Minibinder variants against glia maturation factor gamma

The target was glia maturation factor gamma.

Target sequence: MSDSLVVCEVDPELKETLRKFRFRKETNNAAIIMKVDKDRQMVVLEDELQNISPEELKLELPERQPRFVVYSYKYVHDDGRVSYPLCFIFSSPVGCKPEQQMMYAGSKNRLVQTAELTKVFEIRTTDDLTETWLKEKLAFFR

Starting binder sequence: SRARLIRRAEAIKRIFYRVFRRAKGLRLEIVYKSDSSFVIEQFVNGVFAASFEFKVDPKDDHVFNVIARDAKGNVTFSFPLYGGDEDDN

Modelled complex:
């Protein structure tokens, strides 16, 4: 088995949390924040948040450490349609330690595959995470 | 400068050994391509497994743009890497 390009596997408990989140029926904004556990070399759950705006979510992310996020966002389209896209957000701030950057970058694809999500966005500063930014990214998927 | 590139590449190689510390039979080799780029080639039990190309970002020389490729040359992931100057311990 040659998995030398996959740095971290997904914690089984996180895998189940992601599955439940993907099939959630609630229509509120909600987020899962995930981090790399360096010693276990696994992506693990850090926090589950409910009723959280994009601007509030920004404040939950460290400014100098990477994180992975899955965000369920209530999106009102320009024509009035409402949808609830699931967004994968990789927060990878500039200035993070190189080892952290490498561990997260090398673990992202396995995590995205495990979450079975297709809307994948990256930010290089937590300041980028705004409702305006998210709406712009989601408009591309019309 | 070439001297700075060499110091950064060696620091990054040490970090790679920490990141992939559970890979058995791991050997990393640096191949310099220019004054602003190098490749780390990854060998597992003597067999080429992956390459990681590092190019200094033209707008910020503290950043490498990194492209990872599998043994067949397919891009597997890419990311910007900030640093390589001071985090080798």
């Amino acid at each position: 088995m040659s998995d030398s390009l996959v740095v971290c596997e997904v914690d089984p408990e996180l895998k189940e949390t992601l599955r439940k989140f993907r099939f959630r029926k609630e229509t509120n904004n909600a987020a899962i924040i995930m981090k790399v556990d360096k010693d276990r070399q696994m992506v693990v759950l850090e926090d589950e948040l409910q009723n959280i705006s994009p601007e509030e979510l920004k404040l939950e992310l460290p400014e100098r450490q990477p994180r992975f996020v899955v965000y369920s966002y209530k999106y009102v389209h320009d024509d009035g349609r409402v949808s609830y896209p699931l967004c994968f957000i990789f927060s990878s701030p500039v200035g993070c330690k190189p080892e952290q950057q490498m561990m997260y970058a090398g673990s992202k694809n396995r995590l995205v595959q495990t979450a079975e999500l297709t809307k994948v966005f990256e930010i290089r500063t937590t300041d980028d995470l705004t409702e305006t930014w998210l709406k712009e990214k989601l408009a591309f998927f019309r | 400068s070439r001297a700075r590139l060499i110091r950064r590449a060696e620091a990054i190689k040490r970090i790679f050994y920490r990141v992939f510390r559970r890979a058995k039979g791991l050997r990393l080799e640096i191949v310099y391509k220019s004054d602003s780029s190098f490749v780390i080639e990854q060998f597992v039990n003597g067999v080429f497994a992956a390459s990681f190309e590092f190019k200094v970002d033209p707008k910020d020389d503290h950043v490498f743009n990194v492209i990872a490729r599998d043994a067949k040359g397919n891009v597997t992931f890419s990311f910007p890497l900030y640093g390589g100057d001071e985090d080798d311990n």

All structures were generated by a model, and the effects on binding were predicted from those structures rather than measured.

The first design made the binder swaps I15->Y/Q42->S. In the starting binder, I15 on helix 1 lay against target P98, E99 and M102, while Q42 on strand 2 hydrogen-bonded to target S4. The pair came out far behind in the prediction, so the start remained the incumbent, the best design so far. Y15 reached only P98, S42 merely grazed target L5, and binder A50 and T76 lost their contacts with L5. Tyrosine may have fitted poorly and serine may have been too short, but their effects could not be separated.

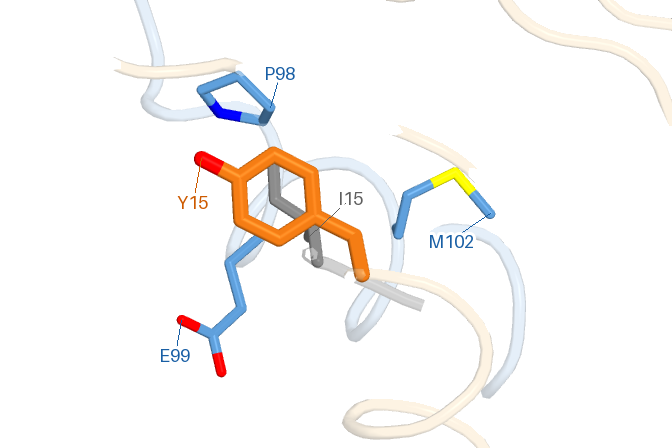
Binder I15->Y beside target P98, E99 and M102, with the old side chain gray, the new one orange and the target's residues blue. Each close-up shows one of several predicted models, with close polar atoms joined by dashes; the text follows the consensus of the predictions, so the two can differ.

Next came R22->N/F79->D. Binder R22, in a loop, had bonded to the backbone of target D39 and touched Q41, and F79 on strand 5 had covered target M102 and A105. The calculation put the design about level with the incumbent, which stayed. N22 only brushed Q41, but D79 formed a salt bridge with target R124, and the contacts around target S4 and L5 rearranged. The new charge pair possibly offset the lost hydrophobic contact.

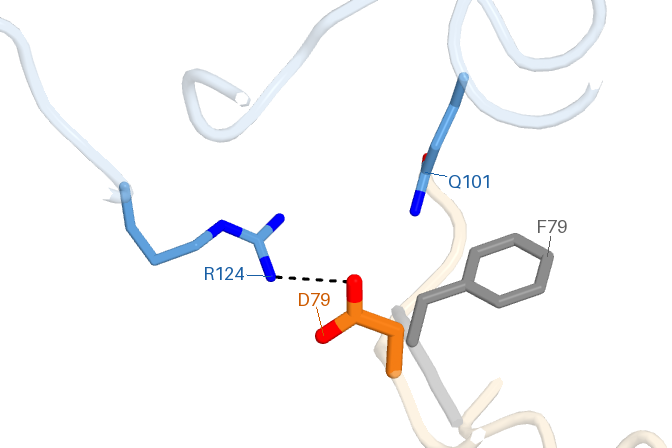
Binder F79->D with target Q101 and R124, the old binder laid onto the new pose.

Q42->I/P80->D replaced the binder glutamine that bonded to target S4 and a strand 5 proline that rested on target R124. Predicted binding hardly changed, and neither swap was kept. I42 settled against target L5, whereas D80 only skimmed target Q101 and R124, without a salt bridge. A nonpolar contact at position 42 may have made up for the missing hydrogen bond.

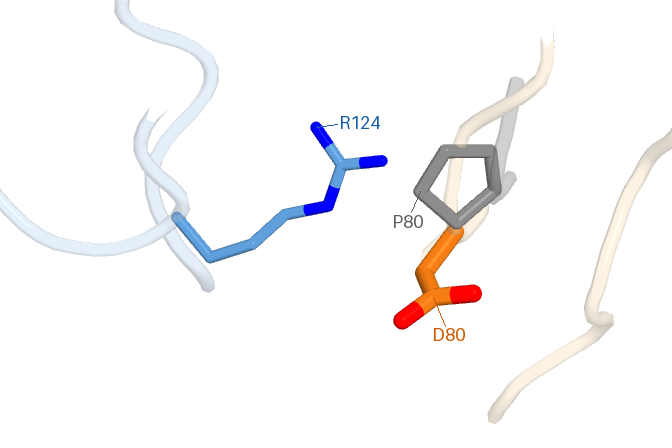
Binder P80->D beside target R124.

In A23->I/D70->N, the binder's loop alanine had had no steady target contact, and its strand 4 aspartate had only grazed target L5. This design was expected to be a much stronger binder and became the incumbent. I23 now leaned on target S4, while N70 remained at the edge of L5. One added contact was a thin explanation for so large a gain. Removing a negative charge near the nonpolar leucine might also have helped, but this comparison isolated neither swap.

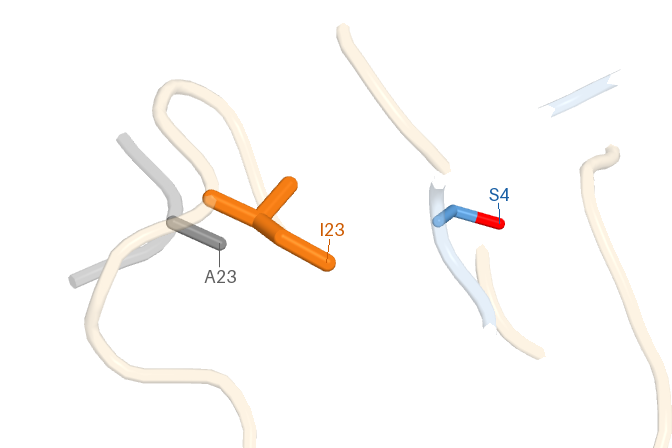
Binder A23->I beside target S4.

F52->Y/Y82->L was made on that new background. F52 on binder strand 3 had contacted target L5 and M102, and Y82 on strand 5 had touched target G95 while bonding through its own backbone to Q101. The change was computed to be unfavorable and was dropped. The pose shifted, Y52 had no steady partner, and L82 kept only the backbone bond. An added hydroxyl may have been awkward between leucine and methionine, although losing the ring at 82 could also have contributed.

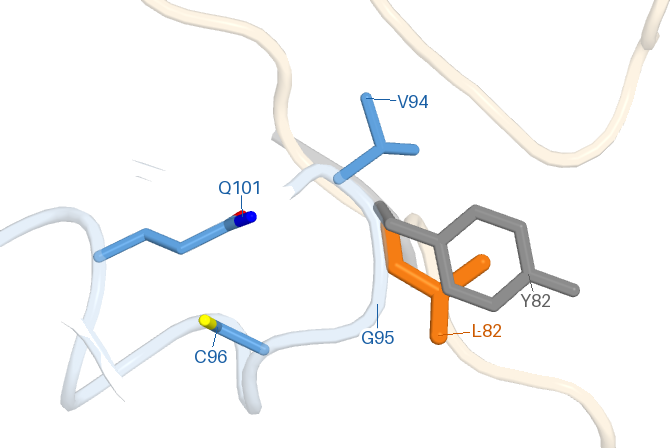
Binder Y82->L with target V94, G95, C96 and Q101.

With R22->L/F77->M, the binder exchanged an arginine resting on target Q41 and a strand 5 ring spanning target L5, M102, A105 and G106. The calculation disfavored the pair. L22 still touched Q41, but M77 no longer reached M102, and binder I23 and Q42 lost their contacts with target S4. A flexible methionine probably filled the space beside the target's small helical residues less well than a flat ring did.

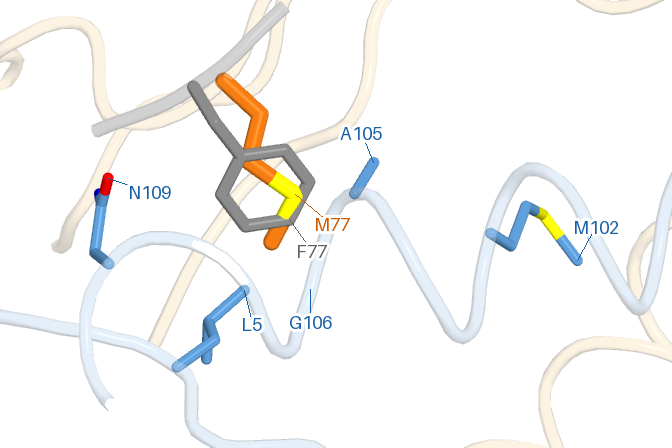
Binder F77->M with target L5, M102, A105, G106 and N109.

Another design carried Q42->Y/R69->I. In the incumbent, Q42 hydrogen-bonded to both the backbone and the side chain of target S4, and R69 on strand 4 made only glancing contact with target L5. The variant was expected to be a weaker binder. Y42 kept the bond to the S4 backbone and lay against S4 and L5, but I69 made no lasting contact and binder F77 lost L5. The bulkier tyrosine may have disturbed the seating of that leucine.

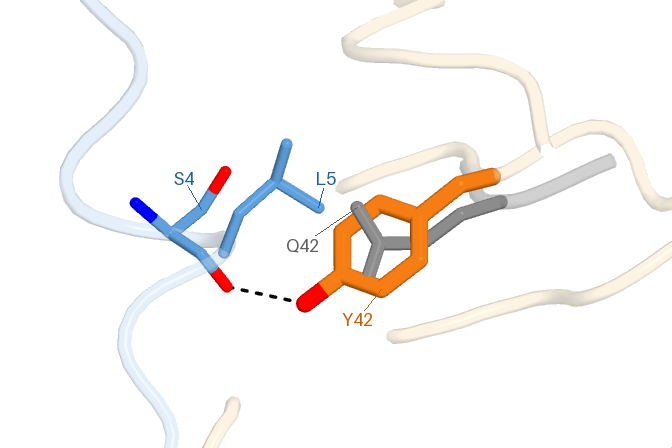
Binder Q42->Y beside target S4 and L5.

F20->K/Y82->E put charges in place of two binder rings. F20 on helix 1 had met target L5, V7 and M102, and Y82 had contacted target G95 and Q101. The design came out behind the incumbent in the prediction. K20 bonded to the backbone of target S4, and E82 bonded to that of G95 while keeping the Q101 bond. These polar links apparently did not repay the lost nonpolar contacts, which included binder I23 against S4.

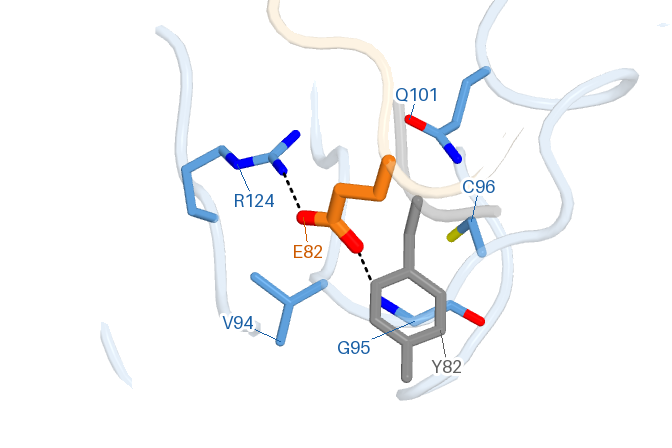
Binder Y82->E with target V94, G95, C96, Q101 and R124.

Both swaps in F77->H/P80->I lay on binder strand 5, where F77 had bridged target L5, M102, A105 and G106, and P80 had touched target R124. They were computed to be strongly unfavorable. I80 preserved the R124 contact, but H77 touched only target L5 and N109. The smaller, more polar histidine probably covered the target helix poorly, though removing proline's backbone restraint may have added to the cost.

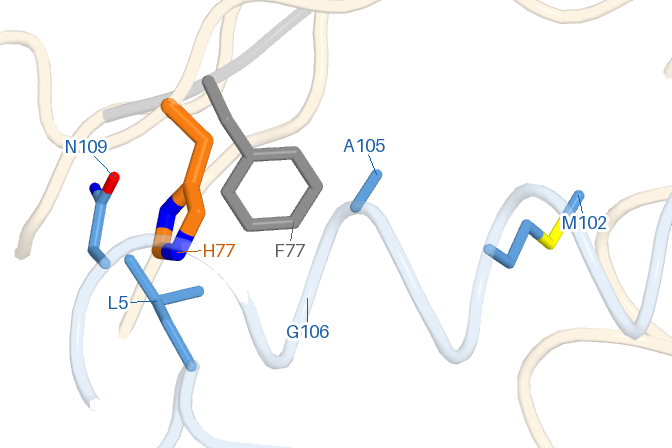
Binder F77->H with target L5, M102, A105, G106 and N109.

I15->K/A68->L altered a binder helix residue lying against target P98 and E99, and a strand 4 alanine just within reach of target L5. A much weaker binder was expected. The model could not place this variant reliably, so there were no new contacts to interpret. Lysine might have paired with E99, but the prediction gave no sign of a net benefit, and the larger leucine might have crowded its surroundings.

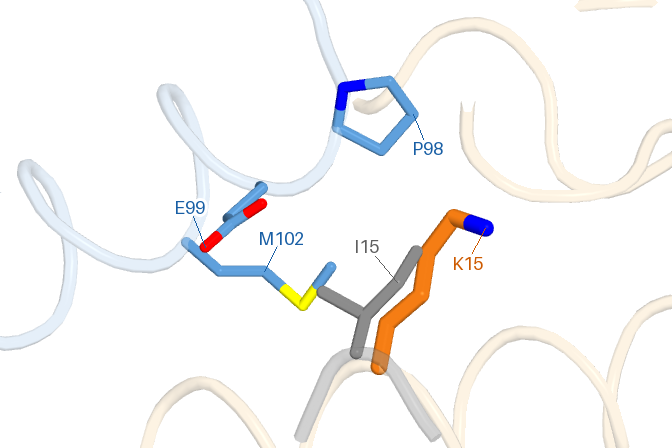
Binder I15->K with target P98, E99 and M102.

F79->M/L81->P returned to binder strand 5. F79 had covered target Q101, M102 and A105, and L81 had rested on target P98. The calculation strongly disfavored the design, and no dependable bound arrangement emerged. Proline lacks a backbone NH and often disrupts strands, so distortion was a plausible cause, although the loss of the neighboring ring could not be excluded.

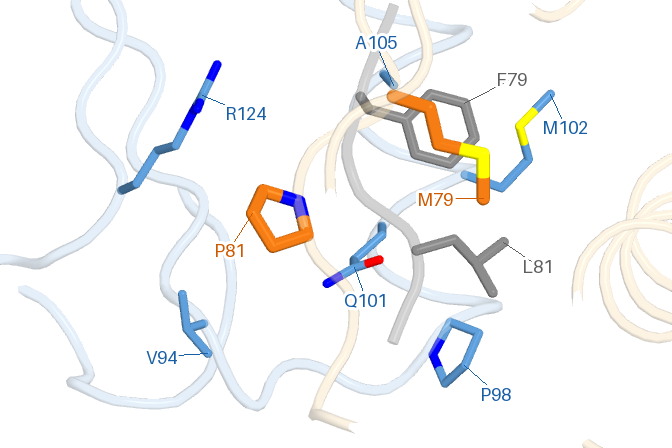
Binder F79->M/L81->P with target V94, P98, Q101, M102, A105 and R124.

The next pair was V19->T/V44->N. V19 on binder helix 1 had nestled among target V7, M102 and M103, with its backbone bonded to target Q41, and V44 on strand 2 had brushed target S4. This design fell behind in the prediction. T19 touched target K38 instead, N44 grazed target D3, and binder I15, R21 and I23 each lost a contact. Threonine is close to valine in size, so its polarity was a likely problem in that nonpolar patch.

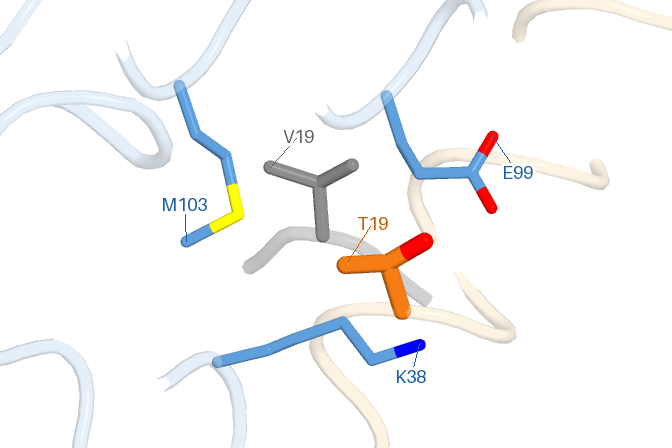
Binder V19->T with target K38, E99 and M103, the old binder laid onto the new pose.

T76->K/F77->Y changed adjacent residues on binder strand 5. T76 had touched target L5 and bonded through its backbone to N109, while F77 had lain across target L5, M102, A105 and G106. The calculation favored this design, and it became the incumbent. K76 kept the threonine's contacts. Y77 stayed against L5, A105 and G106 and added a hydrogen bond to the L5 backbone, though it lost M102 and binder I15 lost target P98. Gaining that bond while retaining a ring was a plausible reason, but the lysine's share was unknown.

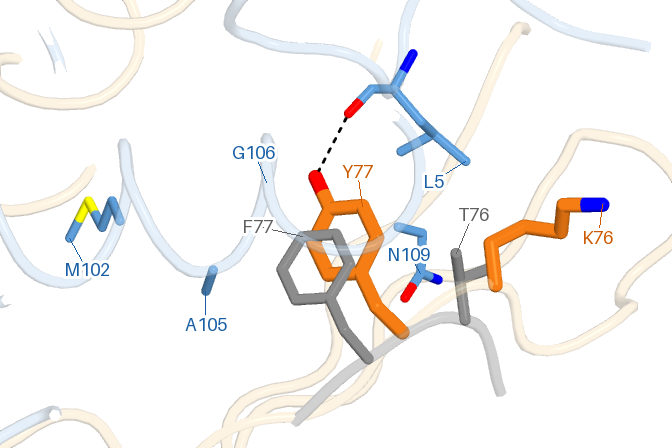
Binder T76->K/F77->Y with target L5, M102, A105, G106 and N109.

N70->D/D87->L restored the binder's original aspartate at 70, where asparagine had lightly touched target L5, and replaced a loop aspartate that had no steady target contact. It came out far behind the new incumbent in the prediction. No trustworthy pose was found, so contacts could not explain the drop. The result fitted a preference for a neutral residue at 70, with the caveat that position 87 had also changed.

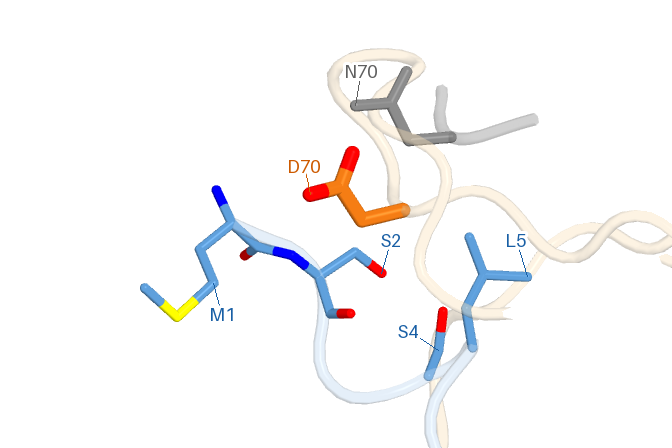
Binder N70->D with target M1, S2, S4 and L5, the variant laid onto the earlier design's pose.

In Y77->W/D88->I, the binder tyrosine had bonded to the backbone of target L5 and contacted L5, A105 and G106, while loop residue D88 had had no regular partner. The swaps were computed to be unfavorable. W77 retained the hydrogen bond and both helix contacts but no longer nestled against L5, and I88 just reached target P98. The larger ring may have been a poorer fit, suggesting that the bond alone was not enough.

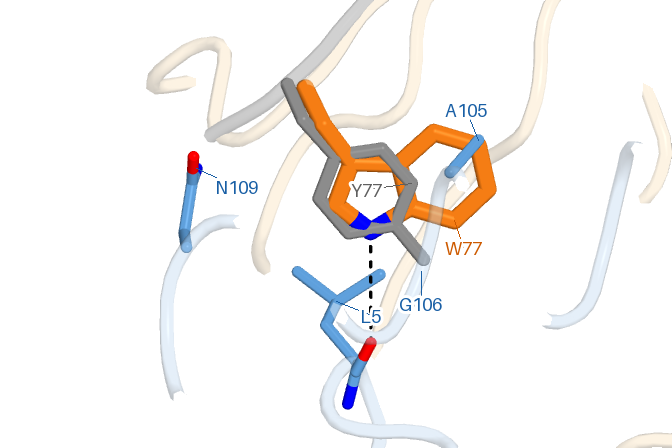
Binder Y77->W with target L5, A105, G106 and N109.

Q42->A/D88->H shortened the binder glutamine that lay against target S4 and bonded to its backbone and side chain, and again changed the unengaged D88. The result was expected to be a far weaker binder. A42 only grazed target L5, and H88 found no steady contact. Binder I23 moved from S4 to L5, and K76 traded L5 for a salt bridge with target D3. Alanine could supply neither glutamine's hydrogen bonds nor isoleucine's nonpolar bulk, which probably loosened the hold on the target's N-terminal segment.

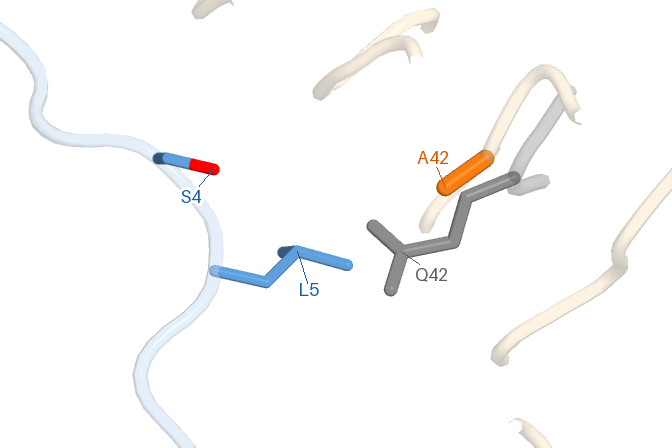
Binder Q42->A beside target S4 and L5.

R21->P/R22->N removed two arginines from the binder loop after helix 1. Both had touched target Q41, and R21 had also bonded to the backbones of target K38 and D39. The prediction was essentially unchanged, and the incumbent stayed. P21 still rested on Q41 and N22 brushed it, but the hydrogen bonds were gone. They seemed to add little, perhaps because water could satisfy those backbone groups equally well.

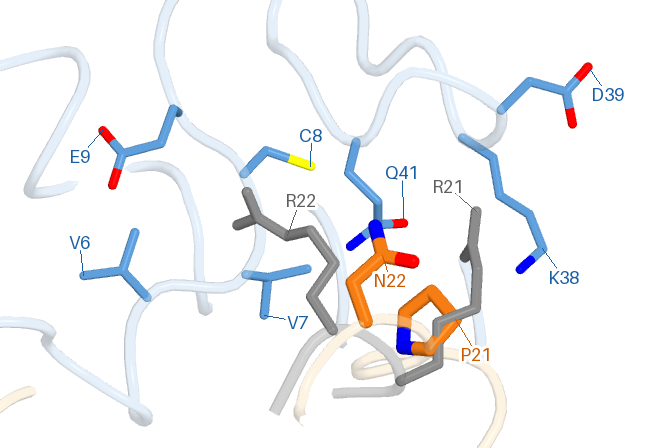
Binder R21->P/R22->N with target V6, V7, C8, E9, K38, D39 and Q41.

In the same binder loop, R22->N/I23->S replaced residues touching target Q41 and S4, respectively. The pair was computed to be roughly neutral and was not adopted. N22 kept Q41, S23 had no steady contact, and binder V19 lost its backbone bond to Q41. Isoleucine thus looked dispensable in this background, which pointed indirectly to D70->N as the more important half of the earlier gain.

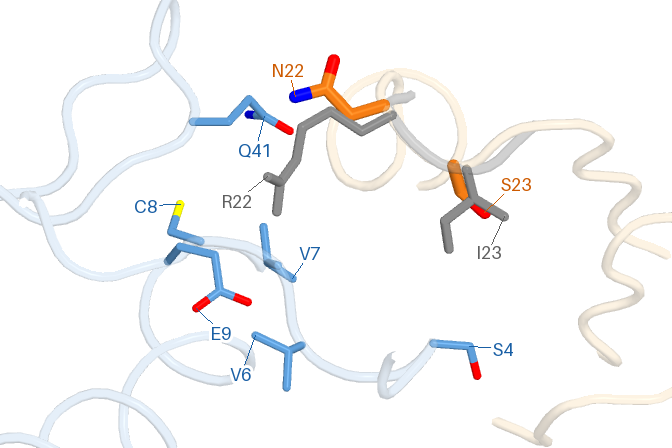
Binder R22->N/I23->S with target S4, V6, V7, C8, E9 and Q41.

R21->K/H62->N exchanged the binder arginine that engaged target K38, D39 and Q41, along with a loop histidine that had no steady target contact. The calculation showed no clear preference, leaving the incumbent in place. K21 retained only the Q41 contact and N62 remained unengaged, while binder R18 and D88 picked up contacts with target E99 and P98, respectively. The hydrogen bonds from R21 again appeared to be optional.

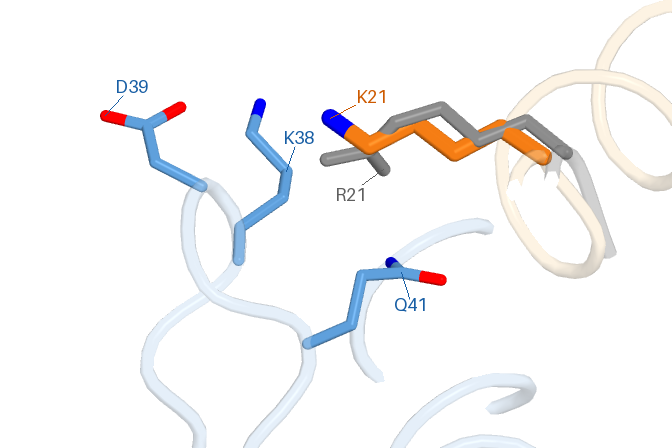
Binder R21->K with target K38, D39 and Q41.

The best design overall carried A23->I/D70->N/T76->K/F77->Y. It came out far ahead of the start in the prediction, and its interface was modelled with confidence.

Final binder sequence: SRARLIRRAEAIKRIFYRVFRRIKGLRLEIVYKSDSSFVIEQFVNGVFAASFEFKVDPKDDHVFNVIARNAKGNVKYSFPLYGGDEDDN

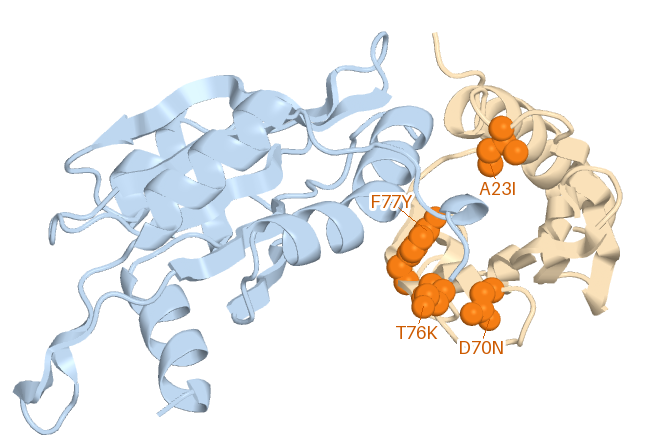
The whole final complex, with the target pale blue, the binder pale orange and the side chains that differ from the start shown as orange spheres.

The predictions favored a binder that covered the target's N-terminal S4, L5 and V7 together with its helix from P98 to N109. On binder helix 1, that meant nonpolar I12, I15, F16, V19 and F20 around target L5, V7, M102 and M103, with binder R18 paired to target E99. On the binder's sheet, A50 and F52 met target L5, F79 and L81 covered the target helix, and the backbones of K76 and Y82 bonded to target N109 and Q101. Binder position 77 did best with a six-membered aromatic ring, especially tyrosine alongside K76. Position 42 suited a glutamine able to bond to target S4, with isoleucine tolerated in one pairing, and position 70 appeared to prefer neutral asparagine to aspartate.

The calculations tolerated several swaps in the binder loop from 21 to 23, and an aspartate at 79 that paired with target R124. They disfavored designs with polar or charged replacements at binder positions 15, 19, 20 or 52, a very short side chain or tyrosine at 42, methionine, histidine or tryptophan at 77, proline at 81, or loss of the ring at 82. Every design changed two residues, so these preferences remained inferences, best supported at positions 42 and 77, where several side chains were compared.